The surface covered here belongs to bacterial signal peptidase I. It combines a stretch of strands, with exposed backbone and aromatic and charged side chains, and neighbouring loops that mix acidic residues with hydrophobic patches. The binder is a nanobody that reaches it with three loops, CDR1, CDR2 and CDR3. All structures and binding effects below are computed, not measured.

Target sequence: MSQIQSPTLFDLVLWIFRRRHRFQIEGLSMLPTLKDGDEVLIDRSAYQRSQPQINDLVILRHPHQPNFYLIKRITAIESQGQTCFVEGDNREASTDSNHFGWISQGLLVGKVTSLFL

Starting nanobody: QVQLVESGGALVQPGGSLRLSCAASGFISRYSTMRWYRQAPGKEREWVATIELSTGVTAYEDSVKGRFTISRDDARNTVYLQMNSLKPEDTAVYYCAKPNEYNPDGFYTLSWGQGTQVTVSS

Predicted complex (target, then binder):
């Protein structure tokens, strides 16, 4: 069971300077870590500066439904982070890489850094 | 735009049962959720139940777990809320809701129905 942090003062400062963005969760795939309707802060530039890592919580575009956003956890990485395997924390409620396979890093919209609340 | 119409609200006695329906027009995505909310007099609207349409998995607010069941009929484009063991504190206007598509900012609005009144009194 992965943890998600409350925002630090640094996260809130970065949000004010537009270095963090709010994103609203839809769905049950990340229970109990994130509930339907929760808000999080994301860093949309995280993977311009660093590689994806195992256990990162990410927002991504669905590989076959281009306007649909997903939130998942990276559970495996290949090609120095160029492809990722993503899964929901709530296995029963998640349509993820167990269904659509590995995804390109290019589908990652941002890294979740904290709850917003 | 998707239109939602609830029905089935009624006056029932404590311990009774009731089934609410939410018929959707223009229901589009299987990757979305459908939700039930309720609003008791003088209180804020509160979440009751969610169904994930792609998987059929459900979640419930703690006070209704074991008593209420959300389900769906894809052929009729309809979601149900079966309410058993009703209590006076379940008295409320019940609304179904559907998240609209995400805005570019990462937020979504909800489409709401008009609501259906459920009254539980002795």
């Amino acid at each position: 069971m992965s943890q998600i942090q409350s925002p630090t003062l640094f996260d809130l400062v970065l949000w004010i300077f537009r270095r963090r963005h709010r994103f609203q969760i839809e769905g049950l795939s990340m229970l109990p870590t994130l509930k339907d309707g929760d808000e999080v802060l994301i860093d949309r530039s995280a993977y311009q500066r660093s590689q994806p890592q195992i256990n990162d919580l990410v927002i991504l575009r669905h590989p076959h439904q281009p306007n649909f956003y997903l939130i998942k956890r990276i559970t495996a990485i290949e090609s120095q982070g160029q492809t990722c395997f993503v899964e929901g924390d709530n296995r029963e409620a998640s349509t993820d890489s167990n269904h659509f396979g590995w995804i390109s890093q290019g589908l990652l919209v941002g890294k979740v850094t904290s709850l917003f609340l | 735009q998707v239109q939602l119409v609830e029905s089935g609200g009624a006056l029932v006695q404590p311990g009774g049962s009731l089934r609410l329906s939410c018929a959707a027009s223009g229901f589009i995505s299987r990757y979305s959720t459908m939700r039930w909310y309720r609003q008791a007099p003088g209180k804020e609207r509160e979440w009751v139940a969610t169904i994930e349409l792609s998987t059929g998995v459900t979640a419930y607010e703690d006070s209704v777990k074991g008593r209420f069941t959300i389900s769906r009929d894809d052929a009729r484009n309809t979601v149900y809320l079966q309410m058993n063991s009703l209590k006076p504190e379940d008295t409320a206007v019940y609304y179904c809701a559907k998240p609209n598509e995400y805005n570019p900012d990462g937020f979504y609005t909800l489409s709401w129905g008009q609501g259906t009144q459920v009254t539980v009194s002795s």

Numbering runs sequentially along each chain, not by an antibody scheme. Each round makes replacements in the current lead, initially the starting nanobody, and is judged against it.

## Round 1: Two CDR3 positions

What is your call on D105->G + F107->Y: keep, cut, or indifferent?

Prediction: Cut; modelled binding worsens.

Binder position 105 only grazes target R22, before and after. Y107 retains the phenylalanine's packing against target R22, Q24 and E39 and adds hydrogen bonds to R22 and E39. Elsewhere, however, binder S32 and T50 lose their hydrogen bonds to target E26 and D36, respectively, which may outweigh that gain.

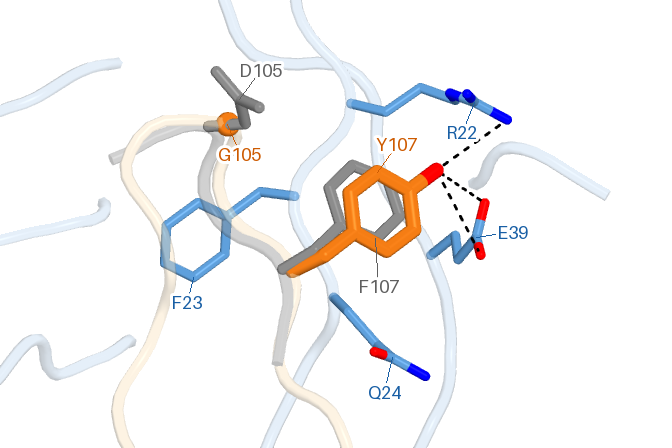
F107->Y + D105->G near target R22, Q24 and E39, with old side chains gray, new ones orange and target residues blue. The close-ups each come from a single predicted structure, whose polar contacts are dashed; the text goes by what most predictions agree on, which may be fewer bonds.

## Round 2: Tyrosine in, tyrosine out

Would you expect D105->Y + Y108->L to bind less well than the current lead?

Prediction: Yes, far weaker binding is expected.

Binder D105 is peripheral, but Y108 lies against target Q24, I25 and E26 and hydrogen-bonds to the I25 backbone. Leucine cannot supply that bond, making it the likelier culprit, though the variant has no reliable placement to inspect.

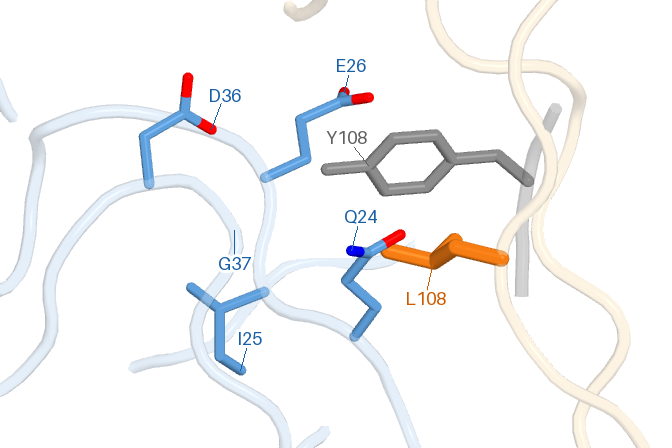
Y108->L beside target Q24, I25 and E26.

## Round 3: Along CDR2

What's the verdict on E52->L + T55->Y + T58->A?

Prediction: Favourable; computed binding improves, and this becomes the current lead.

Binder L52 gives up a hydrogen bond to the target's L28 backbone but rests against L28 and A93. Where T55 met only target A93, tyrosine also reaches S94 and hydrogen-bonds to its backbone and to T95. Binder position 58 stays marginal. The tyrosine's reach plausibly helps, but its effect is not isolated.

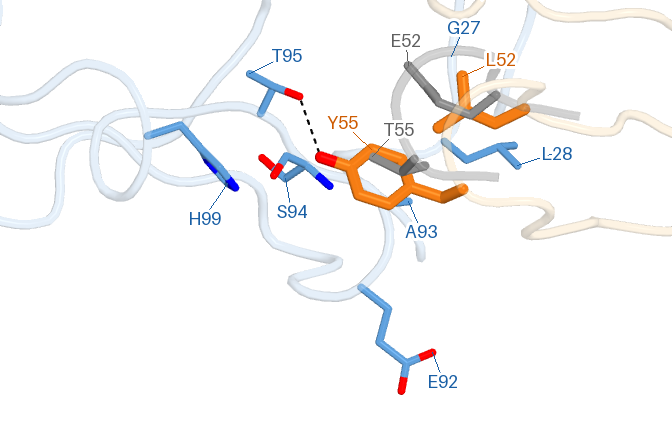
T55->Y + E52->L near target L28, A93, S94 and T95.

## Round 4: Larger CDR2 side chains

Is T50->W + V57->M a weaker or stronger partner for the target?

Prediction: Much weaker, the modelling suggests.

Binder T50 sits against target L28 and D36, hydrogen-bonding to D36, while V57 meets target L28, E92 and A93. No dependable bound arrangement emerges for the variant. Larger side chains may crowd this region, and tryptophan removes the threonine's hydroxyl.

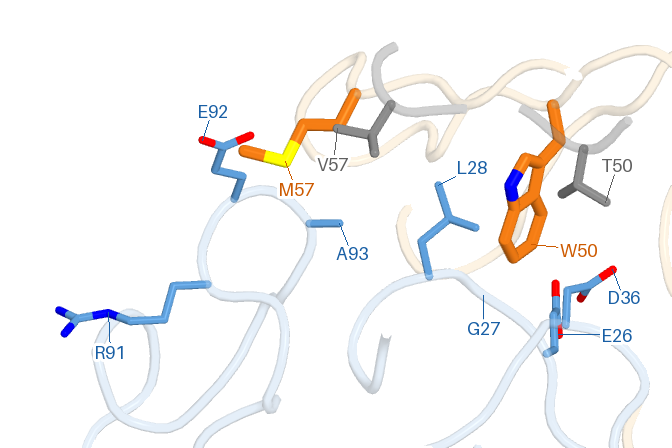
T50->W + V57->M among target L28, D36, E92 and A93.

## Round 5: Arginine at 108

Keep, cut, or indifferent: where do you put Y108->R?

Prediction: Cut; predicted binding falls sharply.

A positive charge might seem suited to nearby target E26, yet this replacement alone leaves the nanobody's placement uncertain. The target's Q24 to E26 stretch apparently prefers tyrosine's flat ring and backbone-binding hydroxyl to a flexible, charged chain.

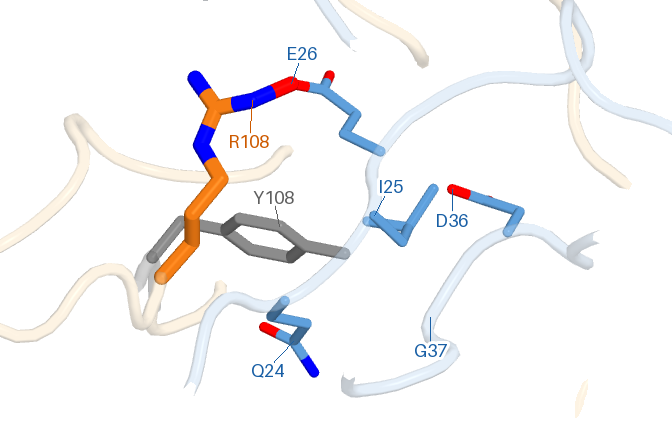
Y108->R beside target Q24, I25, E26 and D36.

## Round 6: Across CDR2 and CDR3

Should we anticipate weaker binding from T50->Q + D105->K + F107->L?

Prediction: Yes, much weaker binding is anticipated.

Binder D105 contributes little contact, but T50 bonds to target D36, and F107 covers target R22, Q24 and E39. Glutamine may be too long for the first role and leucine poorly shaped for the second. Without a trustworthy complex, both remain guesses.

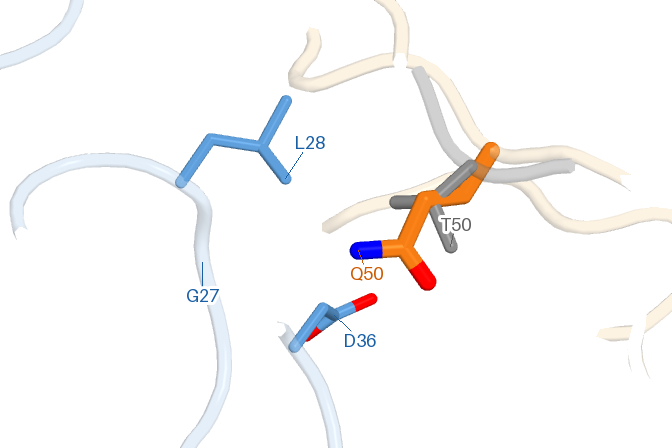
T50->Q laid onto the earlier design's pose, near target G27, L28 and D36.

## Round 7: Arginine out, arginine in

How do you judge R35->L + Y102->R?

Prediction: Strongly unfavourable, with far weaker modelled binding.

Binder R35 forms a salt bridge with target D36, which leucine cannot do. Binder Y102 nestles against target F23 and Y69 and hydrogen-bonds to the backbone of Q24 and E26. Disrupting either could explain why the variant cannot be placed with confidence.

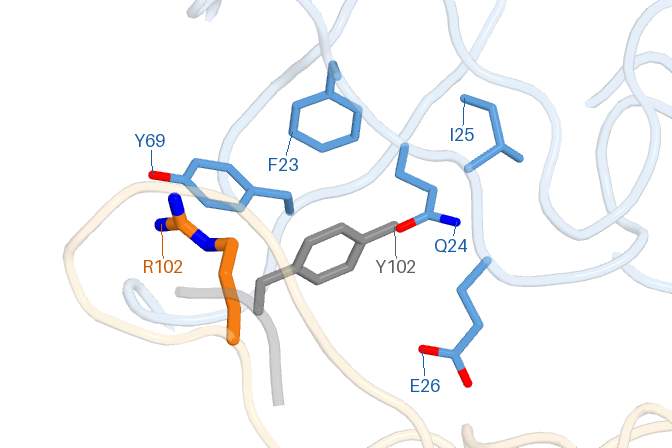
Y102->R laid onto the earlier design's pose, near target F23, Q24, E26 and Y69.

## Round 8: Added bulk

Does L52->W + A59->Y + G106->M make a weaker or stronger partner?

Prediction: Far weaker, by the computation.

Binder L52 touches target L28 and A93, A59 skims L28 and L31, and G106 makes a backbone-to-backbone hydrogen bond with target Q24. The variant's binding geometry is unresolved. Big rings may not fit around target L28, and methionine may disfavour a backbone shape that glycine allows.

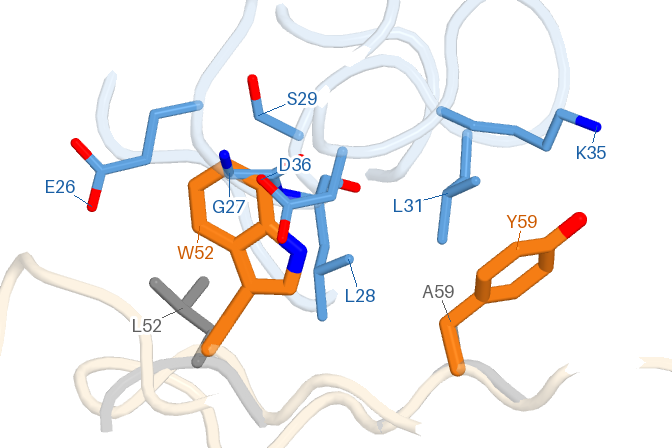
A59->Y + L52->W laid onto the earlier design's pose, near target G27, L28 and L31.

## Round 9: Isoleucine and two positive charges

Would you keep V57->I + D105->K + F107->R, cut it, or shrug?

Prediction: Cut; computed binding worsens.

Binder I57 retains contact with target E92 and A93 but loses L28, and position 105 stays peripheral. R107 loses the ring's packing on target Q24 and E39 and brings positive charge close to R22, a plausible source of repulsion. Binder Y55 also lets go of target S94.

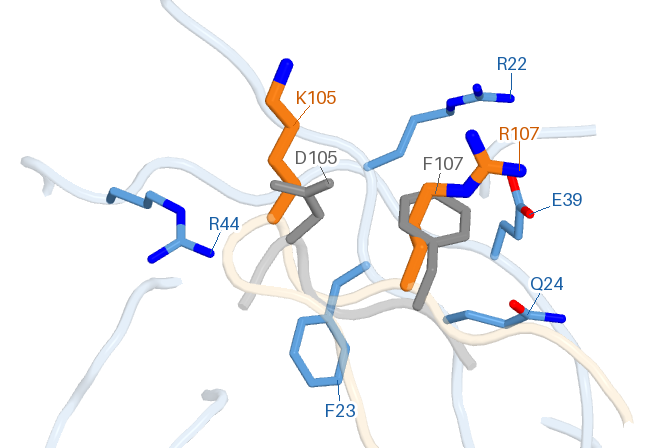
F107->R + D105->K near target R22, Q24, E39 and R44.

## Round 10: Across CDR1 and CDR3

Would you expect R35->L + G106->A + Y108->F to fall behind the current lead?

Prediction: Yes, far poorer binding is expected.

The binder loses the charge that pairs with target D36 and the hydroxyl that reaches the I25 backbone, while gaining a methyl group beside its backbone bond to Q24. No convincing pose results, and the three effects cannot be separated.

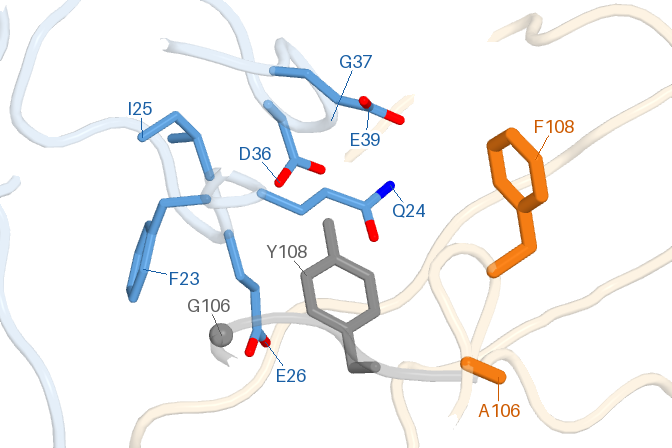
Y108->F + G106->A laid onto the earlier design's pose, near target Q24, I25 and E26.

## Round 11: One methyl group

What's your verdict on A59->G?

Prediction: Very unfavourable; modelled binding drops steeply.

Binder A59 only brushes target L28 and L31, and glycine still brushes L28, so local contacts hardly explain this. However, binder Y55 loses its packing on target A93 and S94 and its bond to the S94 backbone. Glycine's flexibility may unsettle CDR2 as a whole.

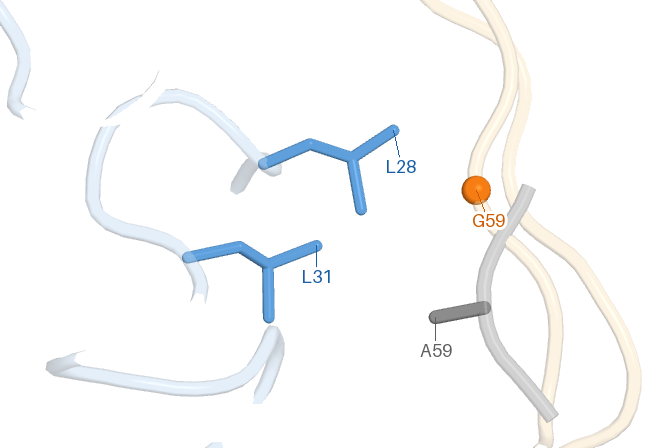
A59->G beside target L28 and L31.

## Round 12: Lysine and proline

Weaker or stronger: which is S32->K + E101->P?

Prediction: Stronger, as modelled, and both replacements join the current lead.

Binder S32 scarcely reaches target E26, whereas K32 lies against it and hydrogen-bonds to its backbone. Binder T33 gains packing there too, although Y55 and F107 lose packing on target S94 and Q24, respectively. Neither residue at binder position 101 makes steady contact, but proline could stiffen CDR3, so either replacement may contribute.

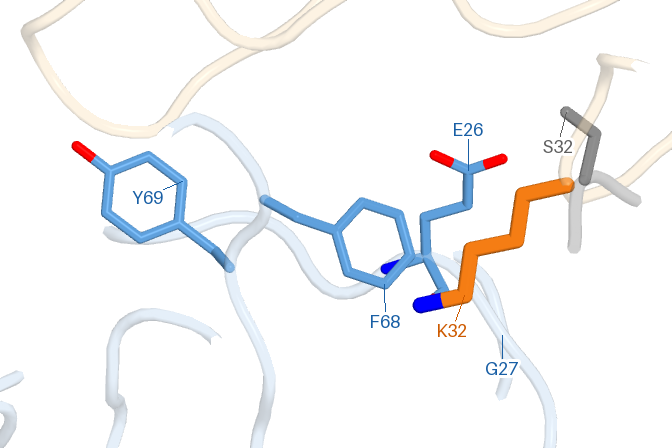
S32->K near target E26, G27, F68 and Y69.

## Round 13: One hydroxyl group

What's your call on F107->Y alone?

Prediction: Indifferent; computed binding is about level, and the current lead keeps F107.

The phenylalanine here rests on target R22, while tyrosine packs against and hydrogen-bonds to both R22 and E39. Those bonds may merely repay the cost of displacing water. This hints that D105->G mattered in round 1, though the surrounding design differs.

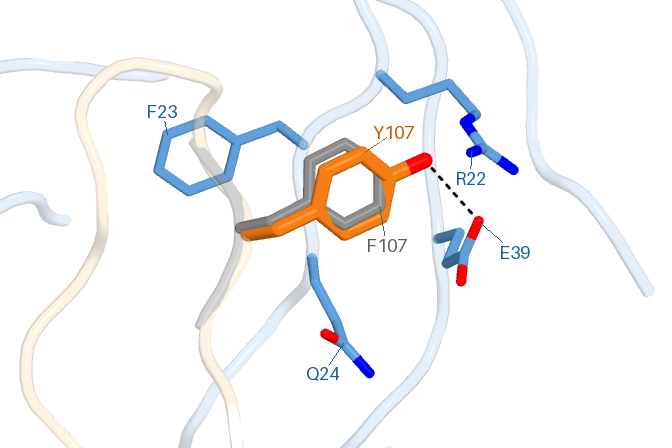
F107->Y beside target R22, Q24 and E39.

## Round 14: Valine out, valine in

Should we expect V57->K + Y102->V to bind less well?

Prediction: Yes, a large loss is expected.

Binder K57 keeps the contact with target A93 and adds a salt bridge to E92, and the binder's P104 backbone gains a hydrogen bond to target Y69. But V102 makes no steady contact, giving up the tyrosine's packing on target F23 and Y69 and its backbone bonds. That loss probably dominates.

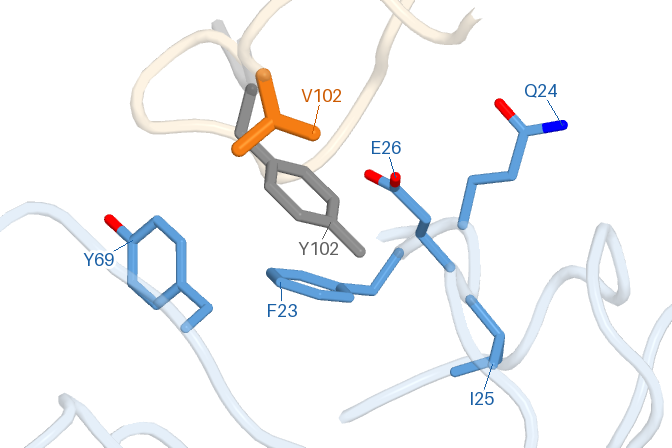
Y102->V near target F23, Q24, E26 and Y69.

## Round 15: Asparagine at 35

How would you rule on R35->N?

Prediction: Unfavourable, with much weaker computed binding.

Asparagine is polar but short and neutral, so it cannot reproduce the salt bridge to target D36, and no reliable complex emerges. Because this replacement stands alone, it points directly to the value of arginine's charge and reach.

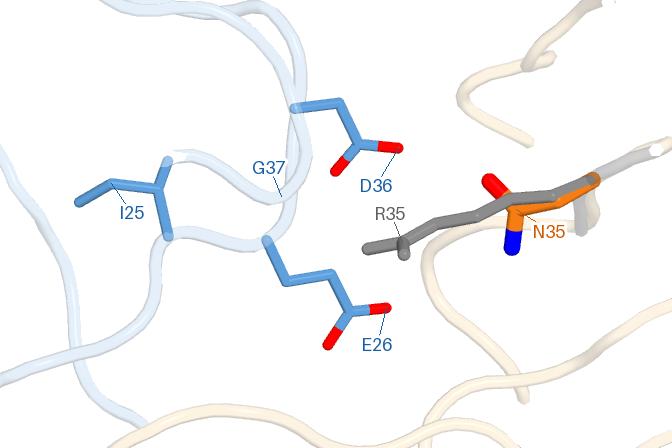
R35->N laid onto the earlier design's pose, near target E26, D36 and G37.

## Round 16: Aspartate at 52

Is L52->D a weaker or stronger partner?

Prediction: Stronger, it appears from the modelling, and it becomes the current lead.

Binder D52 keeps contact with target L28 but loses A93, which does not explain a gain. Elsewhere, binder Y55, V57 and F107 regain packing on target S94, E92 and Q24, respectively. A compact polar residue may let the loops settle better.

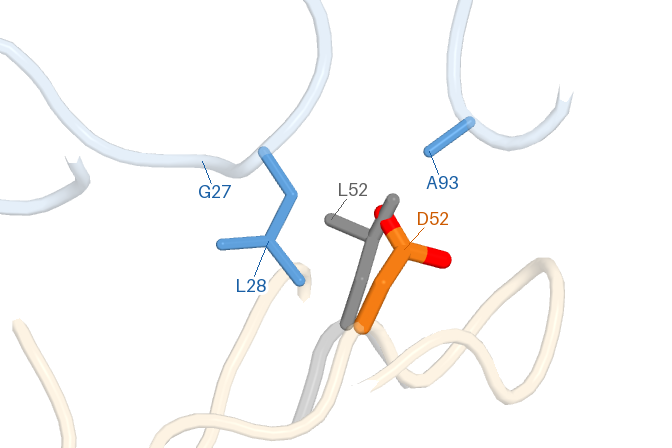
L52->D beside target G27, L28 and A93.

## Round 17: All three loops

Keep, cut, or indifferent for R35->W + T50->H + N103->M?

Prediction: Cut; predicted binding is far worse.

Binder R35 and T50 both engage target D36, and both give way to rings, while N103 only grazes target Y69. The new contacts cannot be established, but disruption around D36 is the likeliest cause.

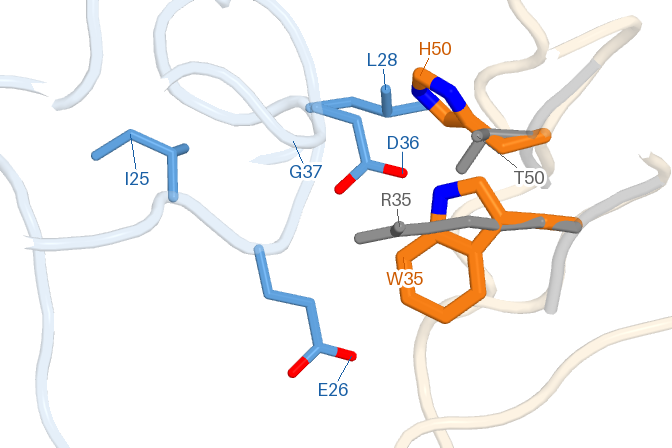
T50->H + R35->W laid onto the earlier design's pose, near target E26, L28 and D36.

## What does this target want?

The best design overall comes from round 16. It carries S32->K + E52->D + T55->Y + T58->A + E101->P and is predicted to bind far better than the start, with a confidently modelled interface.

Final nanobody: QVQLVESGGALVQPGGSLRLSCAASGFISRYKTMRWYRQAPGKEREWVATIDLSYGVAAYEDSVKGRFTISRDDARNTVYLQMNSLKPEDTAVYYCAKPNPYNPDGFYTLSWGQGTQVTVSS

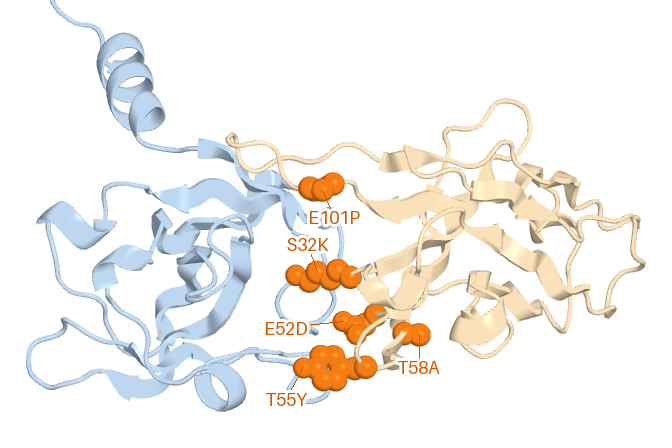
The whole final complex, with the target pale blue, the binder pale orange and side chains that differ from the start as orange spheres.

Along the target's F23 to E26 stretch, the predictions favour binder tyrosines at 102 and 108, which combine ring packing with hydrogen bonds to backbone, and glycine at 106. For target D36, they favour the binder's long, positive R35 and small, hydroxyl-bearing T50. Single replacements support R35 and Y108; evidence for the others comes from combinations.

Around target L28 and E92 to T95, they favour compact binder residues, D52, V57 and A59, with Y55 reaching farther out. Y55, like K32 against target E26, arrives with other replacements, so its own share is uncertain. Binder position 107 accepts phenylalanine or tyrosine.

The predictions discourage glycine at binder position 59 and, less conclusively, bulk near target L28 and D36 or positive charge beside target R22. Above all, they favour preserving the D36 salt bridge and the backbone-binding tyrosines over adding polar contacts at the edges.